# Substitutions in an antibody Fv against a DUF371 protein

The target is a DUF371 domain-containing protein from Thermococci.

Target sequence: MIKETIICYGHENVKATHRSTLEITKEDYLTPRGDCIICIKANKALKDLSDELKEALKKGKKIKIRIIVDDIVDELEAFGDERLSFESDVSMVIRKSDYVDGRTLAVKANKAAKDIKRELVEKLKNPGQKVIVEIIVE

Starting Fv, with each chain numbered sequentially: VH: QVQLQESGPGLVKPSQTLSLTCSFSGFSGRYYNPDLGWIRQPSGKGLEWLAHIDAFGHTNYNPSLKSRLTISKDTSKNQVSLKITSVTAADTAVYFCARAWHVDWDYDSWGQGTLVTVSS VL: DIQMTQSTSSLSASVGDRVTITCRASQSIDEGLNWYQQKPGKAVKLLIYWADNLESGVPSRFSGSGSGTDYTLTISSLQQEDFATYFCQQDYQGAATFGQGTKLEIK

Co-folded model of the target and the binder:
């Protein structure tokens, strides 16, 4: 089992309404246009992920992603892909599609930003809200 | 205040290589190095997507033109270039560069375009 | 390749009319469909992204709808400045394809 933990924070402009992607970013701002972003000020982007996790993802392994805010948890599944490059030092994107670029973490996800529990998203609108994101390979 | 400006030769002879440059400025926040695409429009016709380059140099091309296209980025100059080899009259068009928002190719900022005429 | 079809090349309408422009994809494009406005001498303008999201600064009389293969752009009460050519564009799976365009003209 491989487990990677990312810590990030909410922002007043979090909407989480993007239909096909979900994003975590190291950036310290968020505008209303950022519909896919669920949290900012992340302590890790793709470049920072462990070599162990990167290797599993390049083999196309199935992953679980847990989004933890206080006592509220939401969970999604996605897959790695051999085309993943882990180039971004700014963010990571989970996609429902199978499209891959330099910011893609995983593809064929069963949830995007719009599918995250709205109860959780409401808490994400608080700039001080700590978010724990876990990436798990079984 | 995102600004995009195309620059091109105006006139190109058949069989030559067409070179276009897009200079960009006013980008802040998301990336200092935005995703950019090239789109063209022949007179009286619709928009034809040509190529896209992301912040990391990953490229995508219109499949029908791929063998003649090369897109590249010079981050130190805030420039993206497009080359089209072996041009014919069919390549006469207004050429636009446009910025894509980070995760999708919804081109939200466009240059004014530059006319390129292919004529002997 | 995904083909985008705007079956109407030209539409005539009067100020105040409700106008609907349609776009069909050759396969499902769940990822999104964008709408653009083009006027002579002006930069191309993004109106709608991902089928139904209004771009910042675009008047609320514009709206988008649709799913799967069938998408529409609606102008609820046409204004003088809305006479232009409208293009749809898909951005699914690492490609972009534009429809042929629909020119909206003064009746």
């Amino acid at each position: 089992m491989i487990k990677e933990t990312i810590i990030c924070y909410g922002h007043e402009n979090v909407k989480a309404t993007h239909r096909s992607t979900l994003e975590i970013t190291k950036e310290d701002y968020l505008t209303p246009r950022g519909d896919c972003i669920i949290c900012i000020k992340a302590n890790k982007a793709l470049k920072d992920l462990s070599d162990e996790l990167k290797e599993a993802l390049k083999k196309g392994k199935k992953i679980k992603i847990r989004i933890i805010v206080d006592d509220i948890v939401d969970e999604l599944e996605a897959f790695g892909d051999e085309r993943l490059s882990f180039e971004s030092d700014v963010s990571m994107v989970i996609r429902k599609s199978d499209y891959v670029d330099g910011r893609t973490l995983a593809v064929k996800a069963n949830k995007a930003a719009k599918d995250i529990k709205r109860e959780l998203v409401e808490k994400l609108k608080n700039p001080g809200q700590k978010v724990i994101v876990e990436i798990i390979v079984e | 205040q995102v600004q995009l400006q195309e620059s091109g030769p105006g006139l190109v002879k058949p069989s030559q290589t067409l070179s276009l440059t897009c200079s960009f400025s006013g980008f802040s926040g998301r990336y200092y190095n935005p995703d950019l695409g090239w789109i063209r429009q022949p007179s009286g016709k619709g928009l034809e997507w040509l190529a896209h380059i992301d912040a990391f140099g990953h490229t995508n091309y219109n499949p029908s033109l791929k063998s003649r296209l090369t897109i590249s980025k010079d981050t130190s100059k805030n420039q993206v270039s497009l080359k089209i080899t072996s041009v014919t009259a069919a390549d006469t068009a207004v050429y636009f560069c446009a910025r894509a928002w980070h995760v999708d190719w919804d081109y939200d900022s466009w240059g004014q375009g530059t006319l390129v005429t292919v004529s002997s | 390749d995904i083909q985008m079809t705007q079956s109407t090349s030209s539409l005539s309408a009067s100020v105040g009319d409700r106008v609907t422009i349609t776009c069909r994809a050759s396969q499902s494009i769940d990822e999104g469909l964008n709408w653009y406005q083009q006027k002579p001498g002006k930069a191309v303008k993004l109106l709608i992204y991902w089928a139904d999201n209004l771009e910042s600064g675009v008047p609320s009389r514009f709206s988008g709808s649709g799913s799967g293969t069938d998408y529409t752009l609606t102008i609820s009460s046409l204004q003088q400045e809305d006479f232009a050519t409208y293009f749809c564009q898909q951005d699914y799976q690492g490609a972009a394809t534009f429809g042929q365009g629909t020119k909206l003209e003064i009746k």

All structures and outcomes here are computed predictions, plausible but unverified by measurement.

## 1. Light Asn53Tyr/Gly94Asn

Light Asn53Tyr/Gly94Asn is a predicted regression from its parent, the starting Fv. Light Asn53 has no stable contact, whereas the tyrosine lies against target Thr17, His18 and Arg19 and hydrogen-bonds to their loop's backbone. Light Asn94 packs against target Tyr99, which glycine only grazes. These added contacts leave the loss unexplained, and both substitutions are dropped.

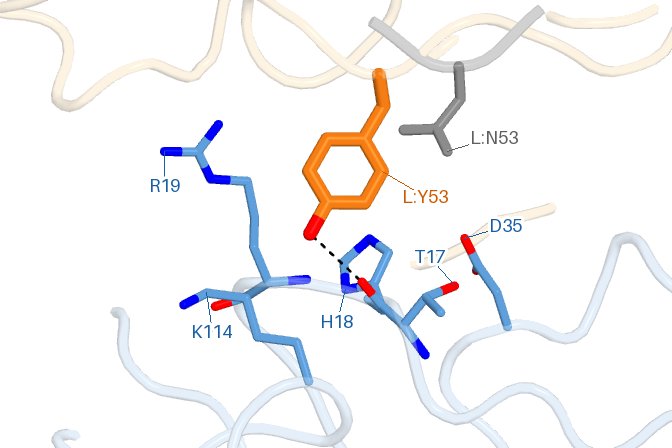
Light Asn53Tyr, old side chain gray and new orange, with target Thr17, His18, Arg19, Asp35 and Lys114 in blue. Each close-up shows one of several predicted models, with close polar atoms joined by dashes; only those that persist from model to model count as bonds in the text.

## 2. Light Tyr92Phe

Our calculations indicate that light Tyr92Phe is roughly neutral toward complex formation. Tyrosine has no consistent partner and phenylalanine only brushes target Ser97, so the hydroxyl seems dispensable here. The parent stays.

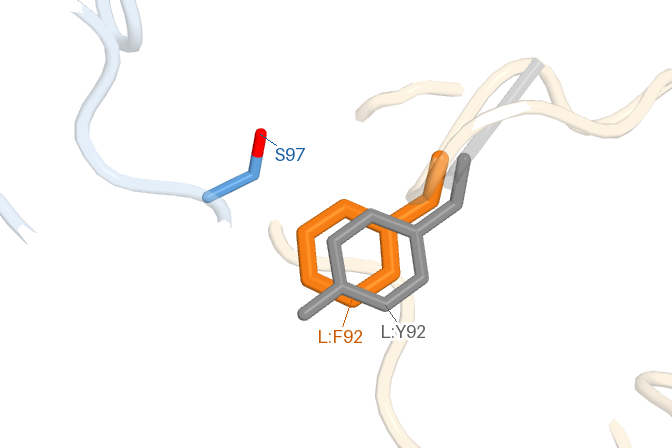
Light Tyr92Phe beside target Ser97.

## 3. Light Asp52Ser

With light Asp52Ser, the Fv is expected to bind about as strongly. Serine gives up a salt bridge to target Arg19, suggesting that this pair contributes little overall. Aspartate remains.

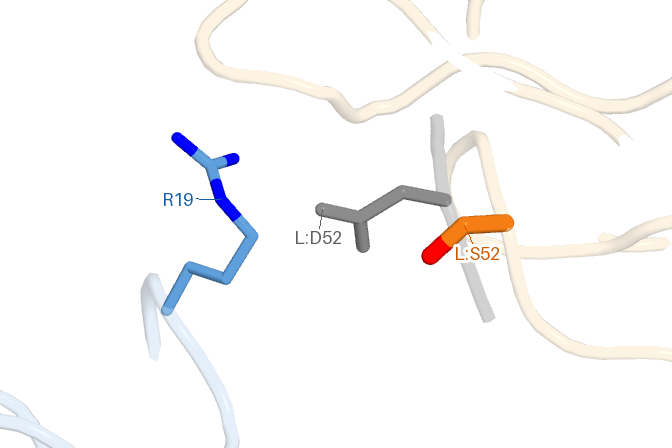
Light Asp52Ser beside target Arg19.

## 4. Heavy Tyr32Asp/Trp105Leu

Heavy Tyr32Asp/Trp105Leu is a large predicted improvement and becomes the parent. Neither residue at heavy 32 engages the target steadily, and heavy Leu105 rests on target Tyr99 as tryptophan did.

Elsewhere, heavy Val103 gains packing against target Thr21, and light Tyr92 against target Ser97, although target Arg33 loses light Tyr49 and comes near the like-charged heavy Arg99. Smaller side chains may let the loops settle better, but neither substitution can be credited alone.

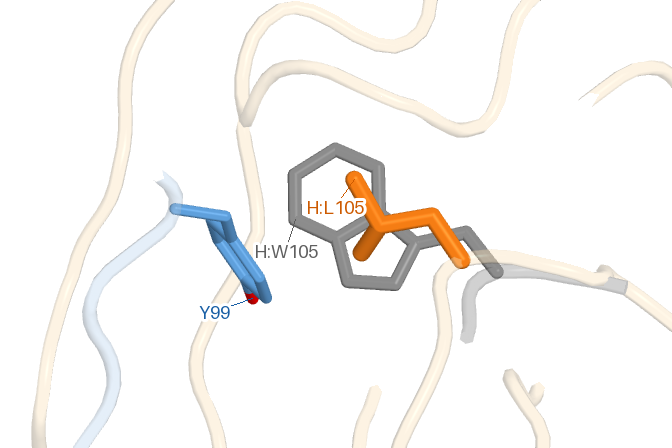
Heavy Trp105Leu beside target Tyr99.

## 5. Light Asn53Thr

By our calculations, light Asn53Thr favors complex formation, and it is carried forward. Threonine just reaches target Arg19, where asparagine has no lasting contact. That hardly explains the gain; perhaps the branched side chain steadies CDR-L2.

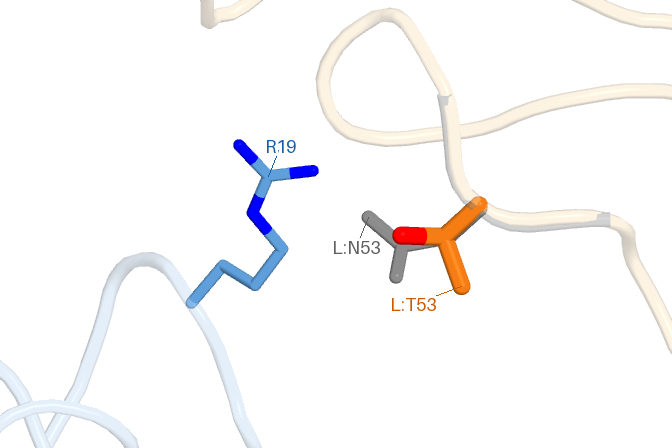
Light Asn53Thr near target Arg19, with the old binder superposed on the new pose.

## 6. Heavy Arg30Tyr/Asn60Tyr

Given heavy Arg30Tyr/Asn60Tyr, the Fv is predicted to bind far less strongly. In the parent, heavy Arg30 forms salt bridges with target Glu23 and Glu27, and heavy Asn60 hydrogen-bonds to the backbone of target Val100. The mutant cannot be placed reliably, so its contacts are unknown. It is discarded.

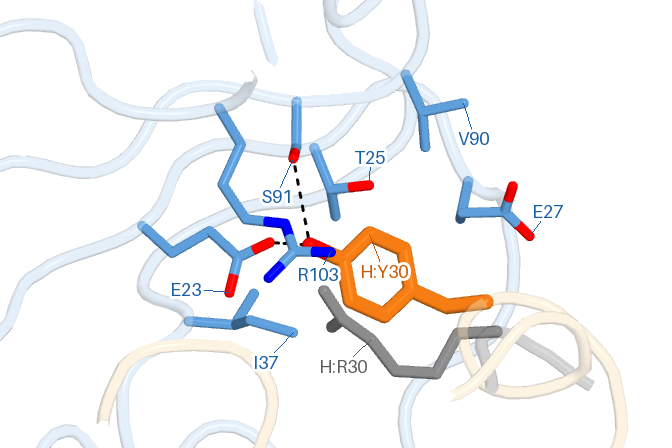
Heavy Arg30Tyr with target residues including Glu23, Glu27 and Ile37.

## 7. Heavy Arg30Tyr/light Gly94Leu

Heavy Arg30Tyr/light Gly94Leu shows essentially no predicted change from the parent, which stays. Heavy Tyr30 loses both salt bridges, but keeps a backbone hydrogen bond to target Tyr29 and packs against target Glu27, Tyr29 and Ile37. Light Leu94 makes fuller contact with target Tyr99 than glycine does. The new packing may offset the lost charge pairs.

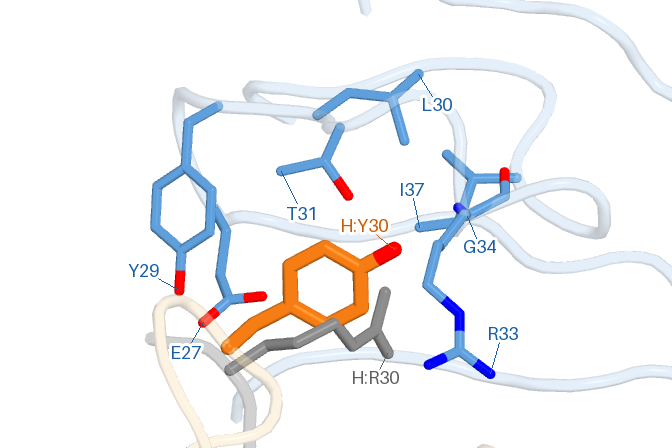
Heavy Arg30Tyr with target residues including Glu27, Tyr29 and Ile37.

## 8. Heavy Tyr107Phe

Our calculations indicate that heavy Tyr107Phe strongly disfavors complex formation, so tyrosine stays. Neither ring contacts the target consistently. Among other shifts, heavy His52 gains contact with target Tyr99, while heavy Phe56 leaves target Val90 and light Tyr92 loses packing against target Asp98. The hydroxyl may support the shape of CDR-H3, though the contacts do not establish this.

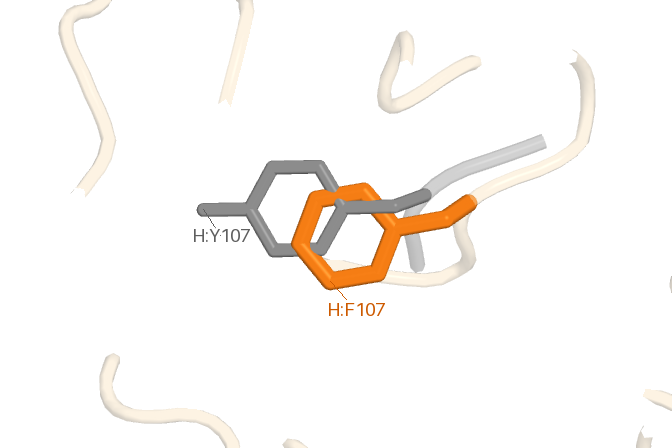
Heavy Tyr107Phe, with no target residue close enough to draw.

## 9. Heavy Asn60Tyr

With heavy Asn60Tyr alone, the Fv is expected to bind much less strongly, and the parent stands. Tyrosine preserves the hydrogen bond to the target Val100 backbone and adds packing against target Tyr99. The light chain gains contacts, but heavy Arg30 loses its backbone bond to target Tyr29 and heavy Phe56 leaves target Val90. The bulkier ring may disturb how the heavy chain sits.

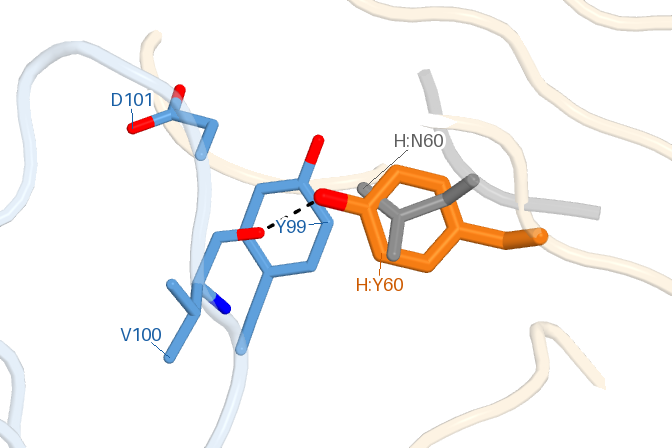
Heavy Asn60Tyr beside target Tyr99, Val100 and Asp101.

## 10. Heavy His58Lys/Asn60Tyr

Heavy His58Lys/Asn60Tyr is a large predicted regression and is dropped. Heavy His58 rests against target Asp101 and Gly102, whereas lysine only skims target Arg83 and Val100. Heavy Tyr60 makes the same contacts as in mutant 9 and could account for the loss by itself.

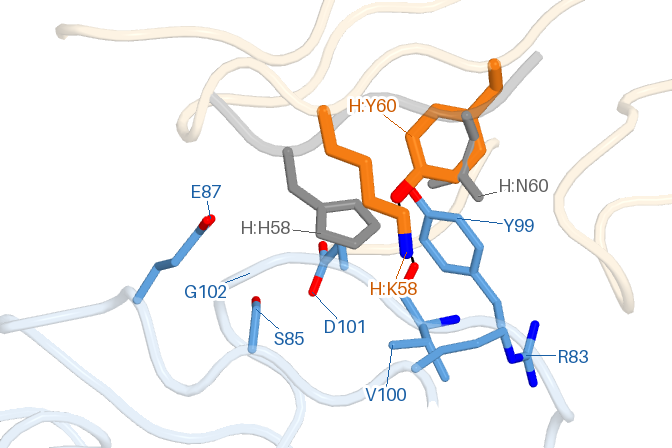
Heavy His58Lys/Asn60Tyr with target residues including Arg83 and Tyr99 through Gly102.

## 11. Heavy Phe56Thr

In our calculations, heavy Phe56Thr favors complex formation, making this mutant the parent. Threonine keeps the packing against target Ser88 and Gly102, gives up target Val90 and Arg103, and hydrogen-bonds to target Glu87. That glutamate also no longer sits close to the like-charged heavy Asp54. A small hydrogen-bond donor seems to suit this acidic, polar patch.

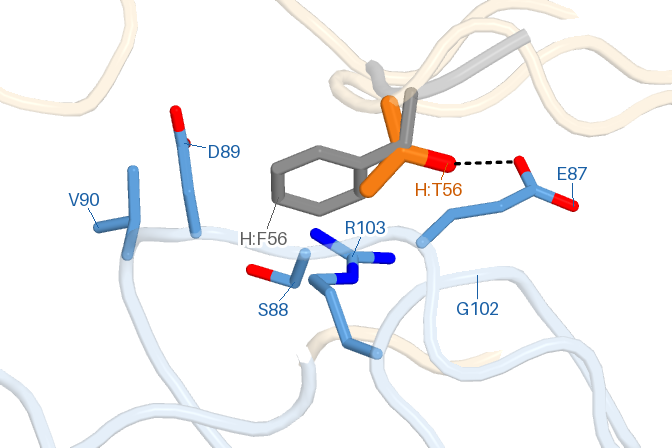
Heavy Phe56Thr with target residues including Glu87, Ser88 and Gly102.

## 12. Heavy Arg30Tyr

If the parent takes heavy Arg30Tyr alone, it is predicted to bind far less strongly. Tyrosine retains the packing against target Glu27 and Tyr29 and the backbone bond to the latter, but cannot form salt bridges with target Glu23 and Glu27. Lost charge pairing is the likely cost, perhaps masked in mutant 7 by light Leu94 or the contact with target Ile37. Arginine stays.

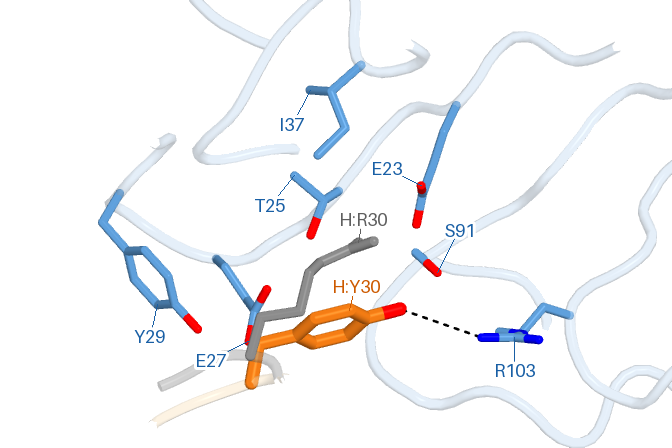
Heavy Arg30Tyr with target residues including Glu23, Glu27 and Tyr29.

## 13. Heavy His58Lys/Asn60Tyr

On the parent carrying heavy Thr56, heavy His58Lys/Asn60Tyr is a predicted regression. Heavy His58 now hydrogen-bonds to target Glu87, and lysine trades this bond and close packing for glancing contacts. Heavy Tyr60 lies against target Asp101, its hydrogen bond moving from the target backbone at Val100 to Gly102. Either substitution could contribute, and neither is kept.

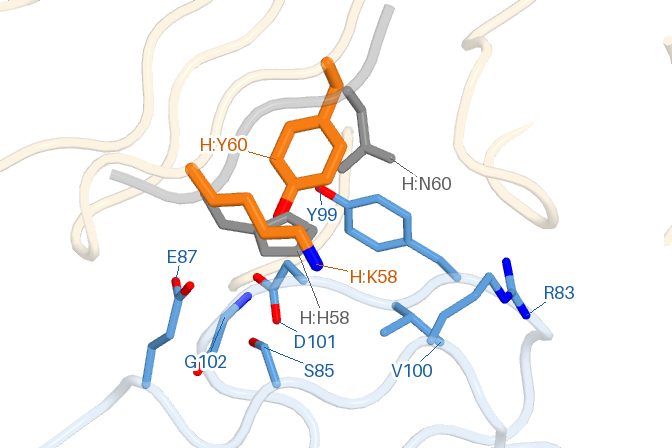
Heavy His58Lys/Asn60Tyr with target residues including Glu87, Val100, Asp101 and Gly102.

## 14. Heavy Asn60Tyr

Our calculations indicate that heavy Asn60Tyr strongly disfavors complex formation on this parent too. Tyrosine keeps the bond to target Val100 and packs against target Asp101, while heavy Asp54 and His58 lose their packing on that residue. The ring plausibly displaces its neighbors, and asparagine remains.

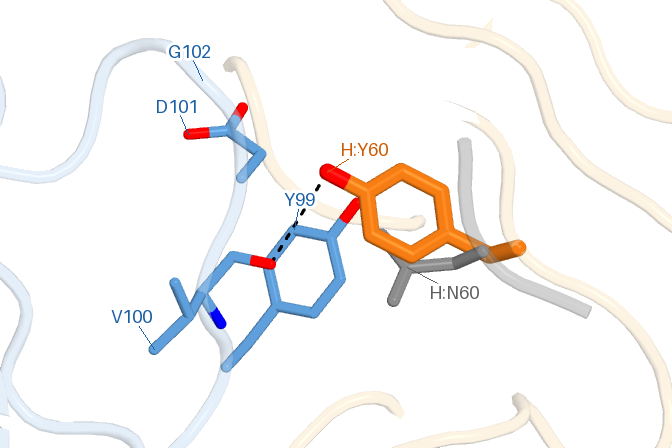
Heavy Asn60Tyr beside target Tyr99, Val100 and Asp101.

## 15. Heavy Thr56Phe/light Gly94Leu

With heavy Thr56Phe/light Gly94Leu, the Fv is expected to bind about as strongly, so the parent stays. Heavy Phe56 loses the hydrogen bond to target Glu87 and regains target Val90 and Arg103, while light Leu94 again packs against target Tyr99. As in mutant 7, leucine may be offsetting a loss, but it is never tested alone.

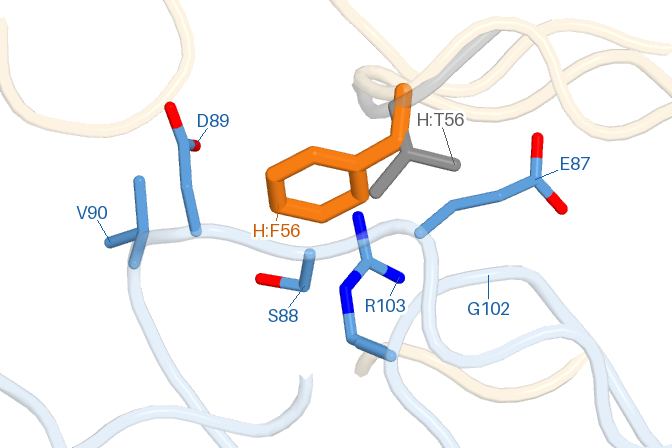
Heavy Thr56Phe with target residues including Glu87, Ser88, Val90 and Arg103.

## What this target wants from a binder

The best design is mutant 11, carrying heavy Tyr32Asp/Phe56Thr/Trp105Leu and light Asn53Thr. It is predicted to be far better than the start, with a confidently modelled interface.

Final Fv: VH: QVQLQESGPGLVKPSQTLSLTCSFSGFSGRYDNPDLGWIRQPSGKGLEWLAHIDATGHTNYNPSLKSRLTISKDTSKNQVSLKITSVTAADTAVYFCARAWHVDLDYDSWGQGTLVTVSS VL: DIQMTQSTSSLSASVGDRVTITCRASQSIDEGLNWYQQKPGKAVKLLIYWADTLESGVPSRFSGSGSGTDYTLTISSLQQEDFATYFCQQDYQGAATFGQGTKLEIK

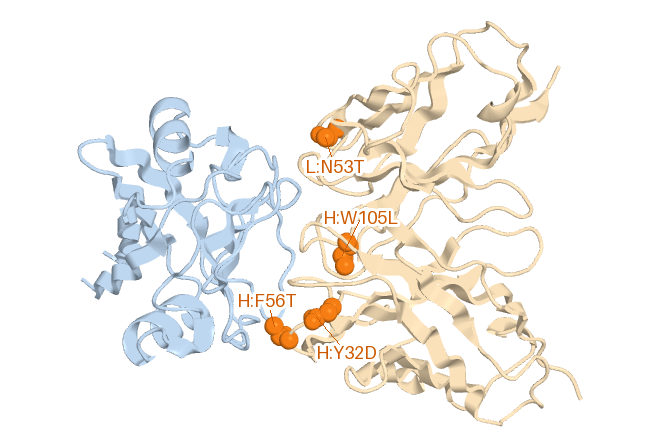
The final complex, target pale blue and binder pale orange, with side chains that differ from the start as orange spheres.

The predictions favor a positive charge at heavy 30, where arginine pairs with target Glu23 and Glu27. In CDR-H2 they favor compact hydrogen-bonding residues: heavy Thr56 and probably His58 against target Glu87, and heavy Asn60 against the target Val100 backbone.

They also favor heavy Asp32 and Leu105 as a pair, with the leucine on target Tyr99, and threonine at light 53. Heavy Val103 and light Trp50 supply further packing, and heavy Asp35, Asp104 and Asp108 pair with target Arg103, Arg95 and Arg33, respectively, though none of these positions is varied.

The substitutions to avoid are tyrosine at heavy 60, an uncompensated loss of heavy Arg30, and removal of the heavy Tyr107 hydroxyl. In these models, extra contact is no guarantee of improvement, and a residue with no steady target contact can still matter greatly.